Minibinder substitutions against a Bacillota head decoration protein

The site on this head decoration protein from Bacillota posed a problem of mixed chemistry. Its strands, loops and helical turns set valine and isoleucine side chains among carboxylates, hydroxyls and exposed backbone. A binder had to cover the nonpolar parts while compensating any polar groups it took out of water. The starting design was a minibinder of 64 residues with three helices.

Target sequence: MPAYESVPYDNLIAGMVQPIVTQSIIIEPATGAVFTRGTVMARTGFATDGTWICTIVDSAAAGAAQKVPVAVLADEIVDASTVQQRATVYTQGEFNREALIFGGTDTIANHEAALNNAKIYTKRVVN

Starting binder sequence: SYFERQLENLYRYARRNRGRASRKFRRLVANKARRYEQLLRDGDTSADTLAAVRIFRKILEVLQ

This is the structural model for those sequences.
């Protein structure tokens, strides 16, 4: 093992200087709602207990809420294609910008400023 | 399409993490691949089914 910490195996978490903050979310069922770790999520609603209802961010989405990044999916995979799922997201931390996944044809350029404003910091990781 | 792009995102994740993808992830992908292959065999030649068959084959190739 190196004398100092290397980049995490999945290459999503890029640092430990900023706090890593997590919370639970709900993903509603939809065709194609299979998401992986590093997916940038938008909040489209709230459950009755206040739990966020989230889906992948997409700047071309019909609804304004889906254009706004609020979290990064922590779970390796969430299959909400047929049934509602609960999942864990990061709402704060330092992430490898190349490991982030966006909806539609979005790139980091579409969302970097909004992510930073939400305390979701994006960094380049040297391999 | 949106559906095809979602599958390409899954392929991107699998390629980036193939050496560390969990048994659960691999099983889920294999199960979905099998379901779409069956739909194709049953006569479903829709664009989504064809894209899913193609992309899940790529994912499985990368994983093993």
């Amino acid at each position: 093992m190196p004398a100092y910490e290397s980049v995490p195996y999945d290459n999503l978490i890029a640092g430990m200087v900023q706090p890593i903050v997590t919370q639970s979310i709900i993903i509603e069922p939809a065709t194609g709602a299979v998401f992986t770790r590093g997916t940038v999520m938008a909040r489209t609603g709230f459950a009755t207990d206040g739990t966020w209802i989230c889906t992948i961010v997409d700047s071309a989405a019909a609804g304004a809420a889906q254009k706004v990044p609020v979290a990064v999916l922590a779970d390796e995979i969430v299959d909400a294609s047929t049934v509602q799922q609960r999942a864990t997201v990061y709402t704060q931390g330092e992430f490898n910008r190349e490991a982030l996944i966006f909806g539609g044809t979005d790139t980091i350029a579409n969302h970097e400023a909004a992510l930073n404003n939400a305390k979701i910091y994006t960094k380049r990781v040297v391999n | 399409s949106y559906f095809e792009r979602q599958l390409e995102n899954l392929y991107r994740y699998a390629r980036r993490n193939r050496g560390r993808a969990s048994r659960k992830f691999r099983r889920l992908v294999a199960n979905k691949a099998r379901r779409y292959e069956q739909l194709l065999r049953d006569g479903d030649t829709s664009a989504d089914t064809l894209a899913a068959v193609r992309i899940f084959r790529k994912i499985l190739e990368v994983l093993q």

All structures and changes in binding were computed, and none was checked by experiment. Each mutant was made from, and compared with, the best design up to that point, called the template. Substitutions always refer to the binder.

Mutant 1. As a result of Tyr2Asn and Ser22Ala, predicted affinity decreased. The binder's loop residue Ser22 had hydrogen-bonded to target Glu76 through both backbone and side chain, and alanine kept only the backbone bond. In the first helix, Tyr2 had grazed target Thr31, Phe35 and Ile56, whereas asparagine found no lasting partner. Removing a hydroxyl beside a carboxylate was a plausible cost, but the two effects could not be separated.

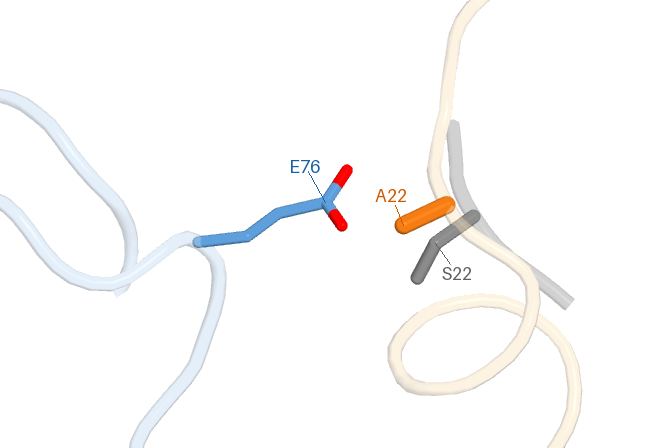
Ser22Ala beside target Glu76, with the old side chain in gray, the new one in orange and target residues in blue. Here and below, any dashes link polar atoms that lie close in one sampled model; some don't hold up in repeat predictions, and the text doesn't count them.

Mutant 2. For Arg5Ile with Tyr13His, modelled binding worsened sharply. Both positions lay in the first helix, where Arg5 had rested on target Gly104, and Tyr13 had covered target Thr36, Arg37 and Glu76 while hydrogen-bonding to the last. The mutant could not be placed reliably, so its contacts were unknown. Histidine's shorter reach may have been unable to replace tyrosine's, though isoleucine could also have contributed.

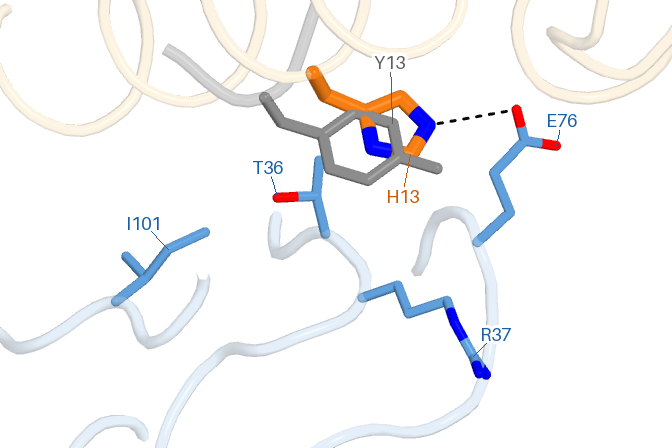
Tyr13His with target Thr36, Arg37, Glu76 and Ile101.

Mutant 3. With Tyr13Asp and Phe25Leu, the binder's predicted hold on the target loosened greatly. Again no trustworthy binding geometry emerged. Aspartate removed the ring at position 13 and would have brought a negative charge near target Glu76, while leucine replaced a second-helix ring that had lain against target Glu76 and Ile77. Charge repulsion and lost packing were both reasonable suspects.

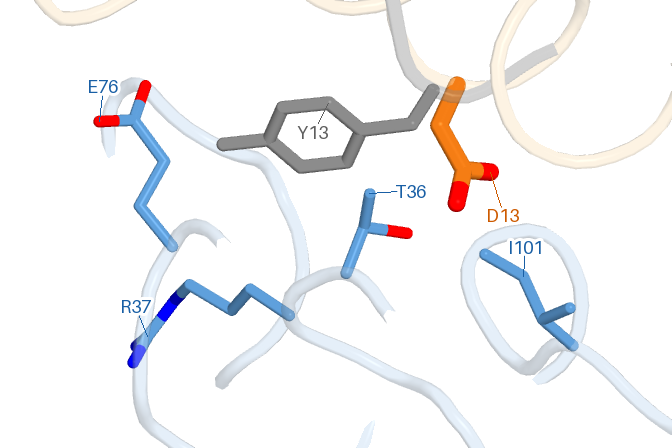
Tyr13Asp laid onto the earlier design's pose, near target Thr36, Arg37, Glu76 and Ile101.

Mutant 4. The binder with Tyr2Met and Gln6Ser was a comparable hit to the template in the prediction. Serine, in the first helix, preserved glutamine's packing on target Gly32 and its hydrogen bond to that backbone, suggesting that a small polar group could do the job. Met2 made no persistent contact. Binder Arg20 gained a bond to target Asn11, while binder Phe3 and Tyr13 lost packing on target Gly32 and Arg37, respectively.

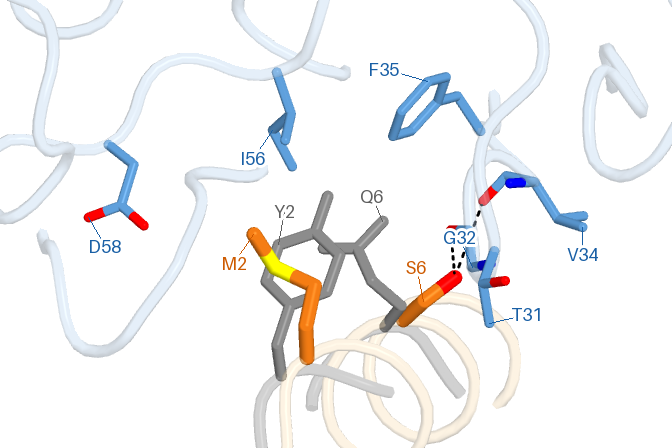
Gln6Ser and Tyr2Met near target Thr31, Gly32, Val34, Phe35 and Ile56.

Mutant 5. As a result of Lys32Leu, computed affinity fell steeply. From the second helix, lysine had formed a salt bridge with target Asp79 and a hydrogen bond with target Ser81. Leucine packed on target Val34 and Asp79 but could supply neither polar interaction. Binder Tyr2 and Leu10 gained packing, and binder Arg16 lost its contact with target Glu98. The added nonpolar contact apparently could not pay for covering a carboxylate while removing its counter-charge.

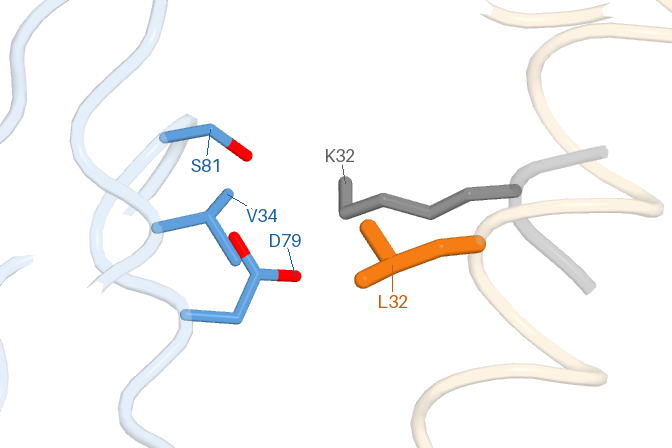
Lys32Leu with target Val34, Asp79 and Ser81.

Mutant 6. For Phe56Tyr, predicted binding improved. Neither ring, on the third helix, stayed in contact with the target. The model even lost hydrogen bonds from binder Tyr13 to target Glu76 and from binder Arg16 to the backbone of target Glu98, so the contacts did not explain the gain. An effect on the binder's own fold was possible. Tyr56 was carried forward in the new template.

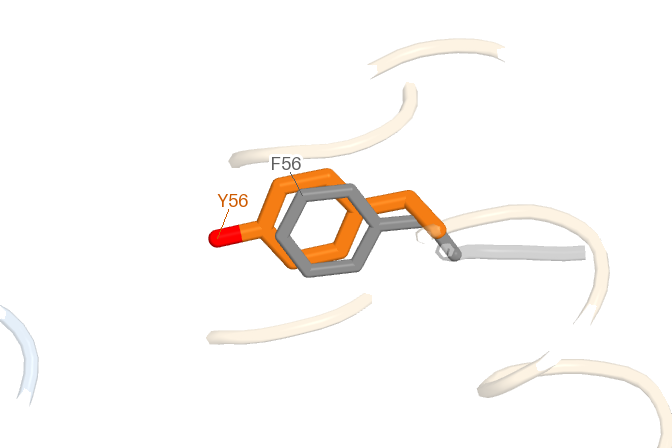
Phe56Tyr, with no target residue close enough to be drawn.

Mutant 7. With Leu28Phe, the modelled hold on the target tightened. Leucine in the second helix had packed on target Ile77 and Asp79, and phenylalanine kept both while reaching target Val34. The broader ring probably covered this partly nonpolar strand surface more fully. The hydrogen bonds of binder Tyr13 and Arg16 returned, and binder Gln6 bonded to the backbone of target Val34, although binder Phe3 left target Thr31 and binder Lys32 released target Ser81. Phe28 joined the template.

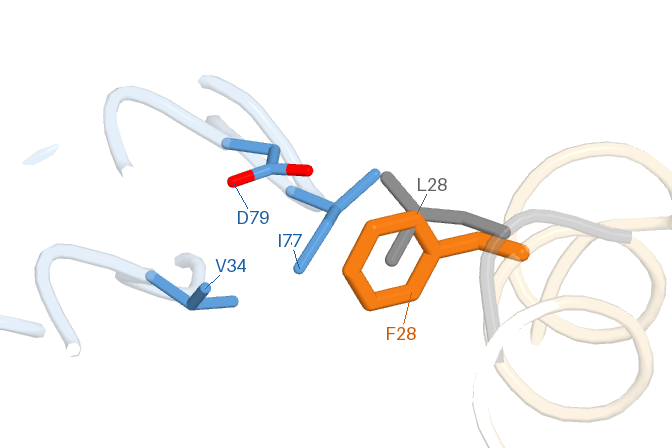
Leu28Phe with target Val34, Ile77 and Asp79.

Mutant 8. The binder with Phe25Leu was predicted to match the template. Leucine lay against target Glu76 and Ile77 as phenylalanine had, and only the bond from binder Gln6 to target Val34 disappeared. Nonpolar bulk seemed sufficient here without aromaticity. This pointed to Tyr13Asp as the likelier cause of the drop in mutant 3, though the template had since changed. Phe25 stayed.

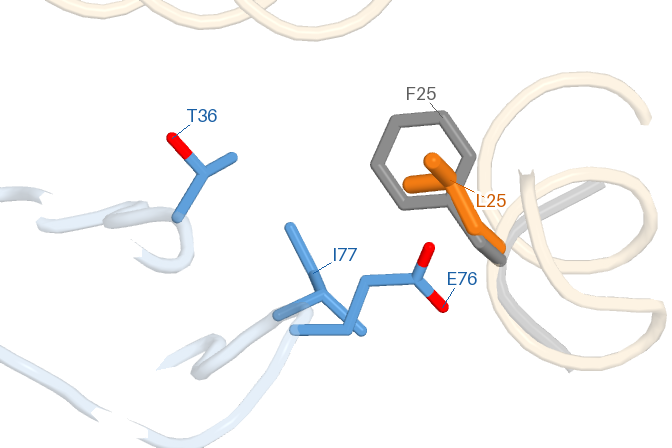
Phe25Leu with target Thr36, Glu76 and Ile77.

Mutant 9. As a result of Arg5Asn and Asn17Asp, expected affinity decreased. Asn5 only brushed target Gly104, where arginine had packed. At the end of the first helix, Asp17 turned a faint contact with target Asn11 into a hydrogen bond. Binder Arg16 left target Glu98 for the backbones of target Arg37 and Ala99, and binder Gln6 lost its bond to target Val34. The new hydrogen bonds brought no net benefit, and neither substitution could be singled out.

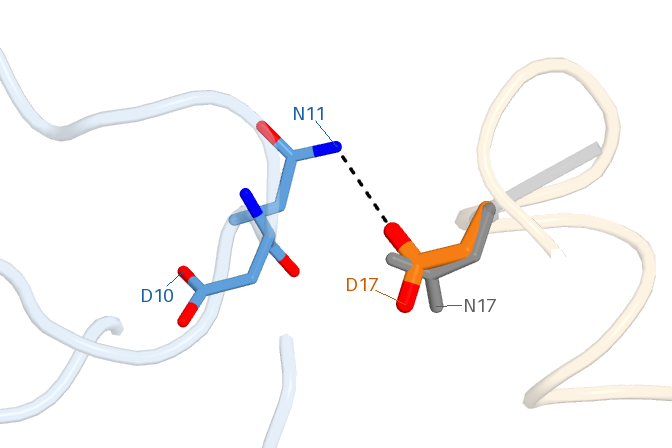
Asn17Asp beside target Asp10 and Asn11.

Mutant 10. For Arg5Glu with Leu10Val, computed binding improved. In this template, Leu10 of the first helix had only skimmed target Thr36 and Ile77, whereas valine settled against Thr36. Glu5 kept just a slight contact with target Gly104, and binder Gln6 lost its bond to target Val34. A compact, branched side chain may have fitted the strand better, but this mutant alone could not assign the credit. Both substitutions entered the template.

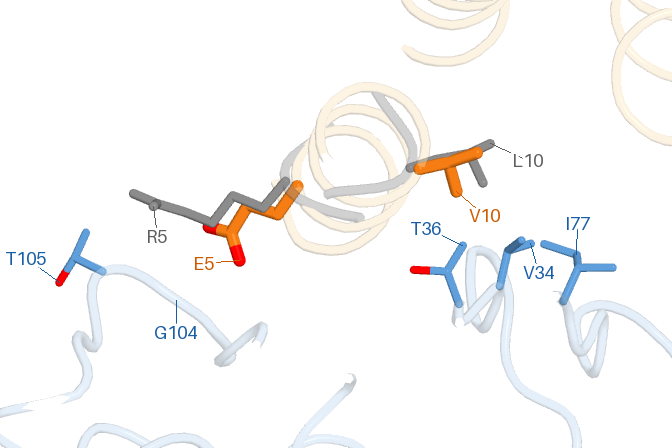
Leu10Val and Arg5Glu near target Val34, Thr36, Ile77 and Gly104.

Mutant 11. With Tyr2Thr and Phe25Leu, the predicted hold loosened. Tyr2 had by now come to lie on target Gly32 and Ala33, and threonine lost that contact, while binder Phe3 also left Gly32. Leu25 again preserved the packing on target Glu76 and Ile77. Binder Lys24 reached target Ile77 and binder Gln6 regained its bond to target Val34. Since Phe25Leu alone had been neutral earlier, uncovering the target's glycine loop was the more probable cost.

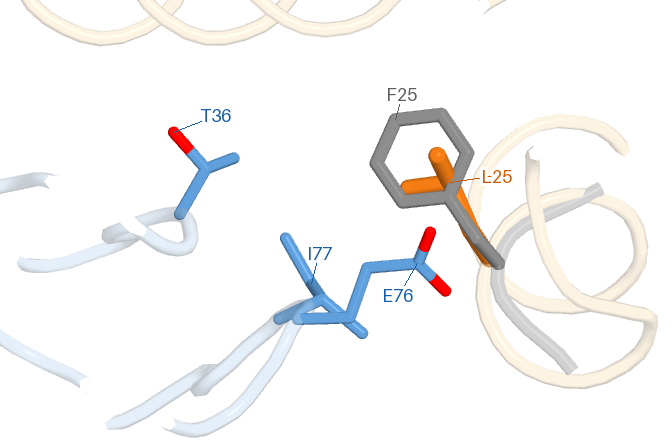
Phe25Leu with target Thr36, Glu76 and Ile77.

Mutant 12. The binder with Tyr2Phe and Val10Ile was a comparable hit to the template by computation. Phe2 retained target Gly32 and Ala33 and extended to target Phe35 and Ile56. Ile10 kept target Thr36 and added target Val34. The wider packing gave no clear advantage, but it suggested that the hydroxyl of Tyr2 was dispensable and that position 10 accepted either branched residue. The template was retained.

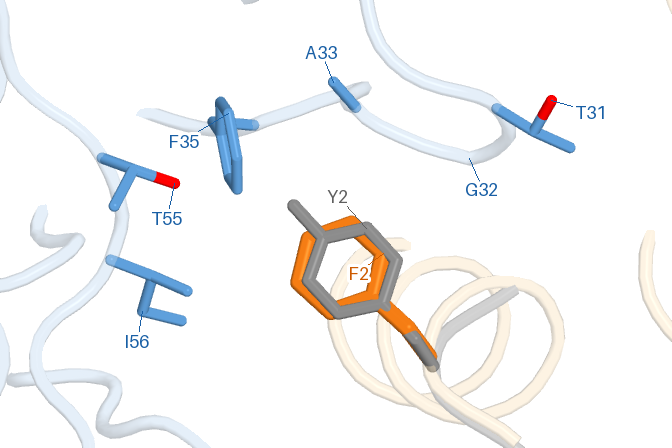
Tyr2Phe near target Gly32, Ala33, Phe35 and Ile56.

Mutant 13. As a result of Glu5Pro and Ser22Tyr, predicted affinity dropped heavily. No dependable complex was obtained. Glu5 had hardly met target Gly104, but proline lacks a backbone NH and could have distorted the first helix. Tyrosine put a bulky ring where the small Ser22 had hydrogen-bonded to target Glu76. Either change might have upset the fit.

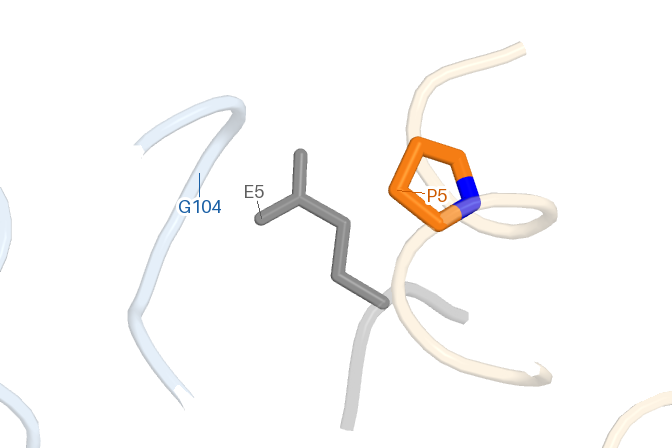
Glu5Pro laid onto the earlier design's pose, beside target Gly104.

Mutant 14. For Arg12Phe with Asp48Thr, modelled binding held. Arg12, in the first helix, had grazed target Leu100 and Ile101, and phenylalanine packed on target Ala99 and Ile101. In the third helix, Thr48 gave up aspartate's marginal contact with target Thr31. Binder Arg16 lost its bond to the backbone of target Glu98. The ring suited its nonpolar neighbors chemically, yet the pair offered no net gain and was not adopted.

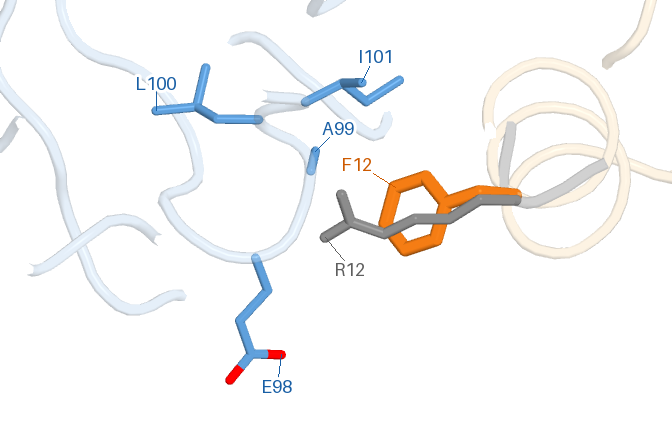
Arg12Phe near target Glu98, Ala99, Leu100 and Ile101.

Mutant 15. With Arg20Gln, the computed hold on the target was essentially unchanged. From the loop, arginine had packed on target Tyr9 and hydrogen-bonded to its backbone and to target Asn11. Glutamine kept only the Asn11 bond. The positive charge and the reach to Tyr9 therefore seemed to add little. Arg20 remained in the template.

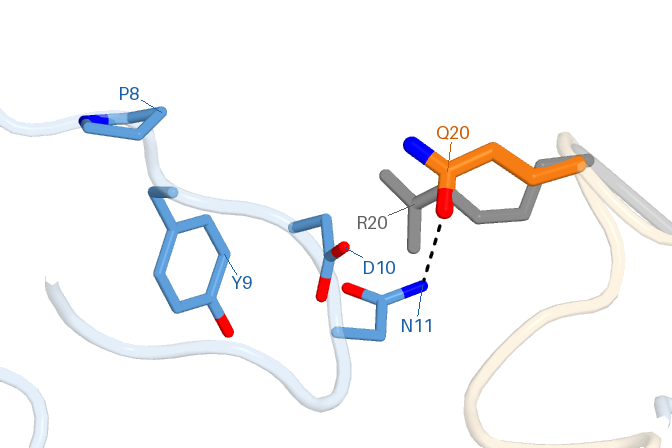
Arg20Gln with target Pro8, Tyr9, Asp10 and Asn11.

Mutant 16. The binder with Glu5Arg was expected to bind about as well as the template. This reversion restored packing on target Gly104 and the bond from binder Gln6 to target Val34, while binder Arg16 lost its backbone bond to target Asn11. Since either charge served at position 5, the gain in mutant 10 most likely came from Leu10Val. Glu5 stayed.

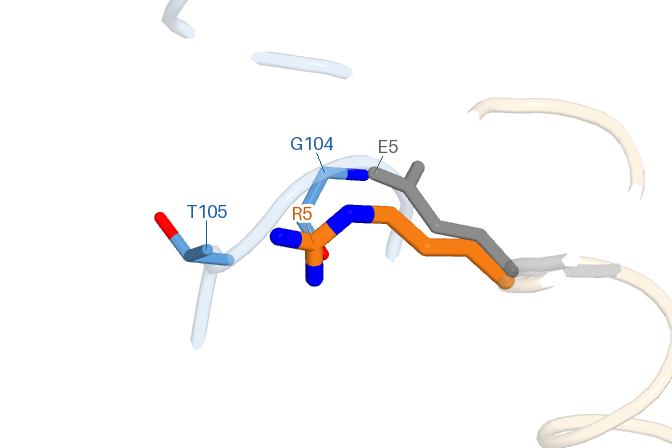
Glu5Arg beside target Gly104 and Thr105.

Mutant 17. After Arg16Phe, predicted affinity held. Near the end of the first helix, Arg16 had hydrogen-bonded to target Asn11 and the backbone of target Glu98, and packed on target Glu98 and Ala99. Phenylalanine packed against these same residues without the bonds, and binder Arg20 lost its packing on target Tyr9. Surface coverage apparently could stand in for polar contacts here. The template kept arginine.

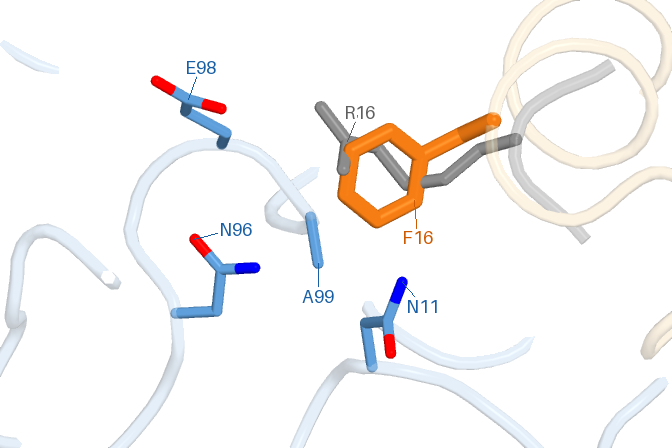
Arg16Phe with target Asn11, Asn96, Glu98 and Ala99.

Mutant 18. For Phe3Ser, computed binding worsened. The ring near the start of the first helix had lain on target Gly32, whereas serine scarcely reached target Thr31 and Gly32. A new hydrogen bond from binder Glu5 to the backbone of target Gly104 did not compensate. Glycine leaves the backbone open to a flat ring, and losing that cover was the probable cost.

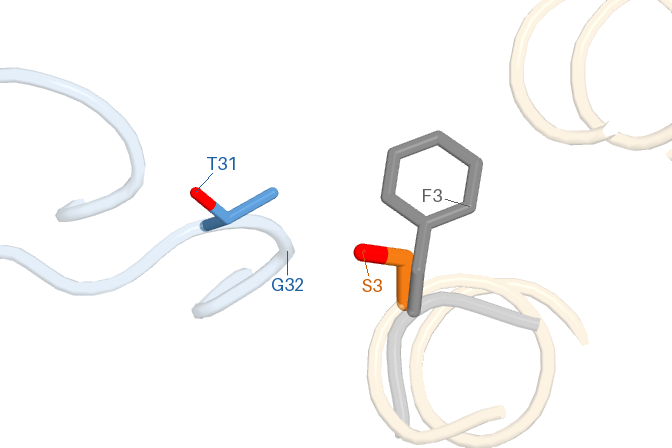
Phe3Ser beside target Thr31 and Gly32.

Mutant 19. With Tyr2Lys and Arg12Gly, the modelled hold loosened. Lysine traded tyrosine's packing on target Gly32 and Ala33 for a salt bridge with target Asp58. Gly12 made no lasting contact, and binder Arg16 came away from target Glu98. The salt bridge may have been a poor exchange for the ring, but glycine could equally have destabilized the first helix.

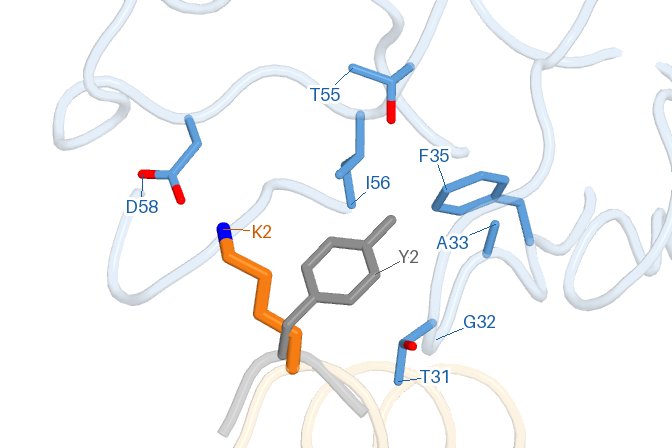
Tyr2Lys near target Gly32, Ala33, Ile56 and Asp58.

The best design overall was mutant 10, which carried Arg5Glu, Leu10Val, Leu28Phe and Phe56Tyr. It was predicted to bind far better than the starting design, and its interface was modelled with confidence.

Final binder sequence: SYFEEQLENVYRYARRNRGRASRKFRRFVANKARRYEQLLRDGDTSADTLAAVRIYRKILEVLQ

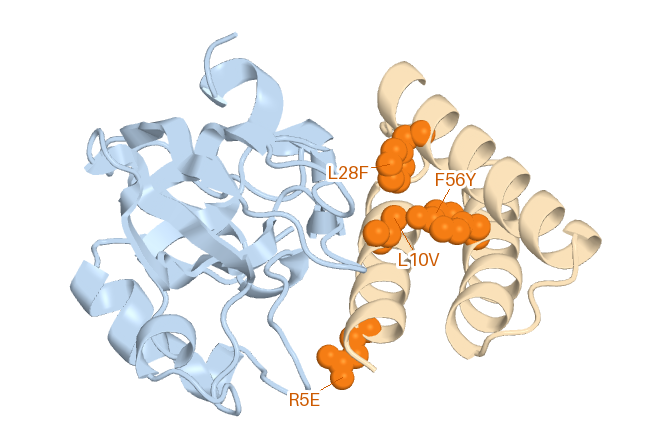
The whole final complex, with the target in pale blue, the binder in pale orange and side chains that differ from the start as orange spheres.

The predictions favored a binder that covered the target's nonpolar strand surface and gave the neighboring acids polar partners. The clearest preferences were for lysine at binder position 32 against target Asp79, phenylalanine at 28 across target Val34 and Ile77, and a ring at 3 over target Gly32. Paired substitutions supported, less directly, tyrosine at 13 and serine at 22 around target Glu76, valine or isoleucine at 10 against target Thr36, and an aromatic residue at 2 once it lay on the target's glycine loop. Position 25 accepted phenylalanine or leucine, and tyrosine was favored at 56 for reasons the contacts did not reveal.

Binder positions 5, 16 and 20 tolerated the individual changes tried. The models argued against replacing the partner of target Asp79 with a hydrocarbon or putting a small polar residue in place of Phe3. More tentatively, they disfavored shortening Tyr13, changing Ser22, and placing proline or glycine in the first helix. An added contact did not by itself mean better predicted binding.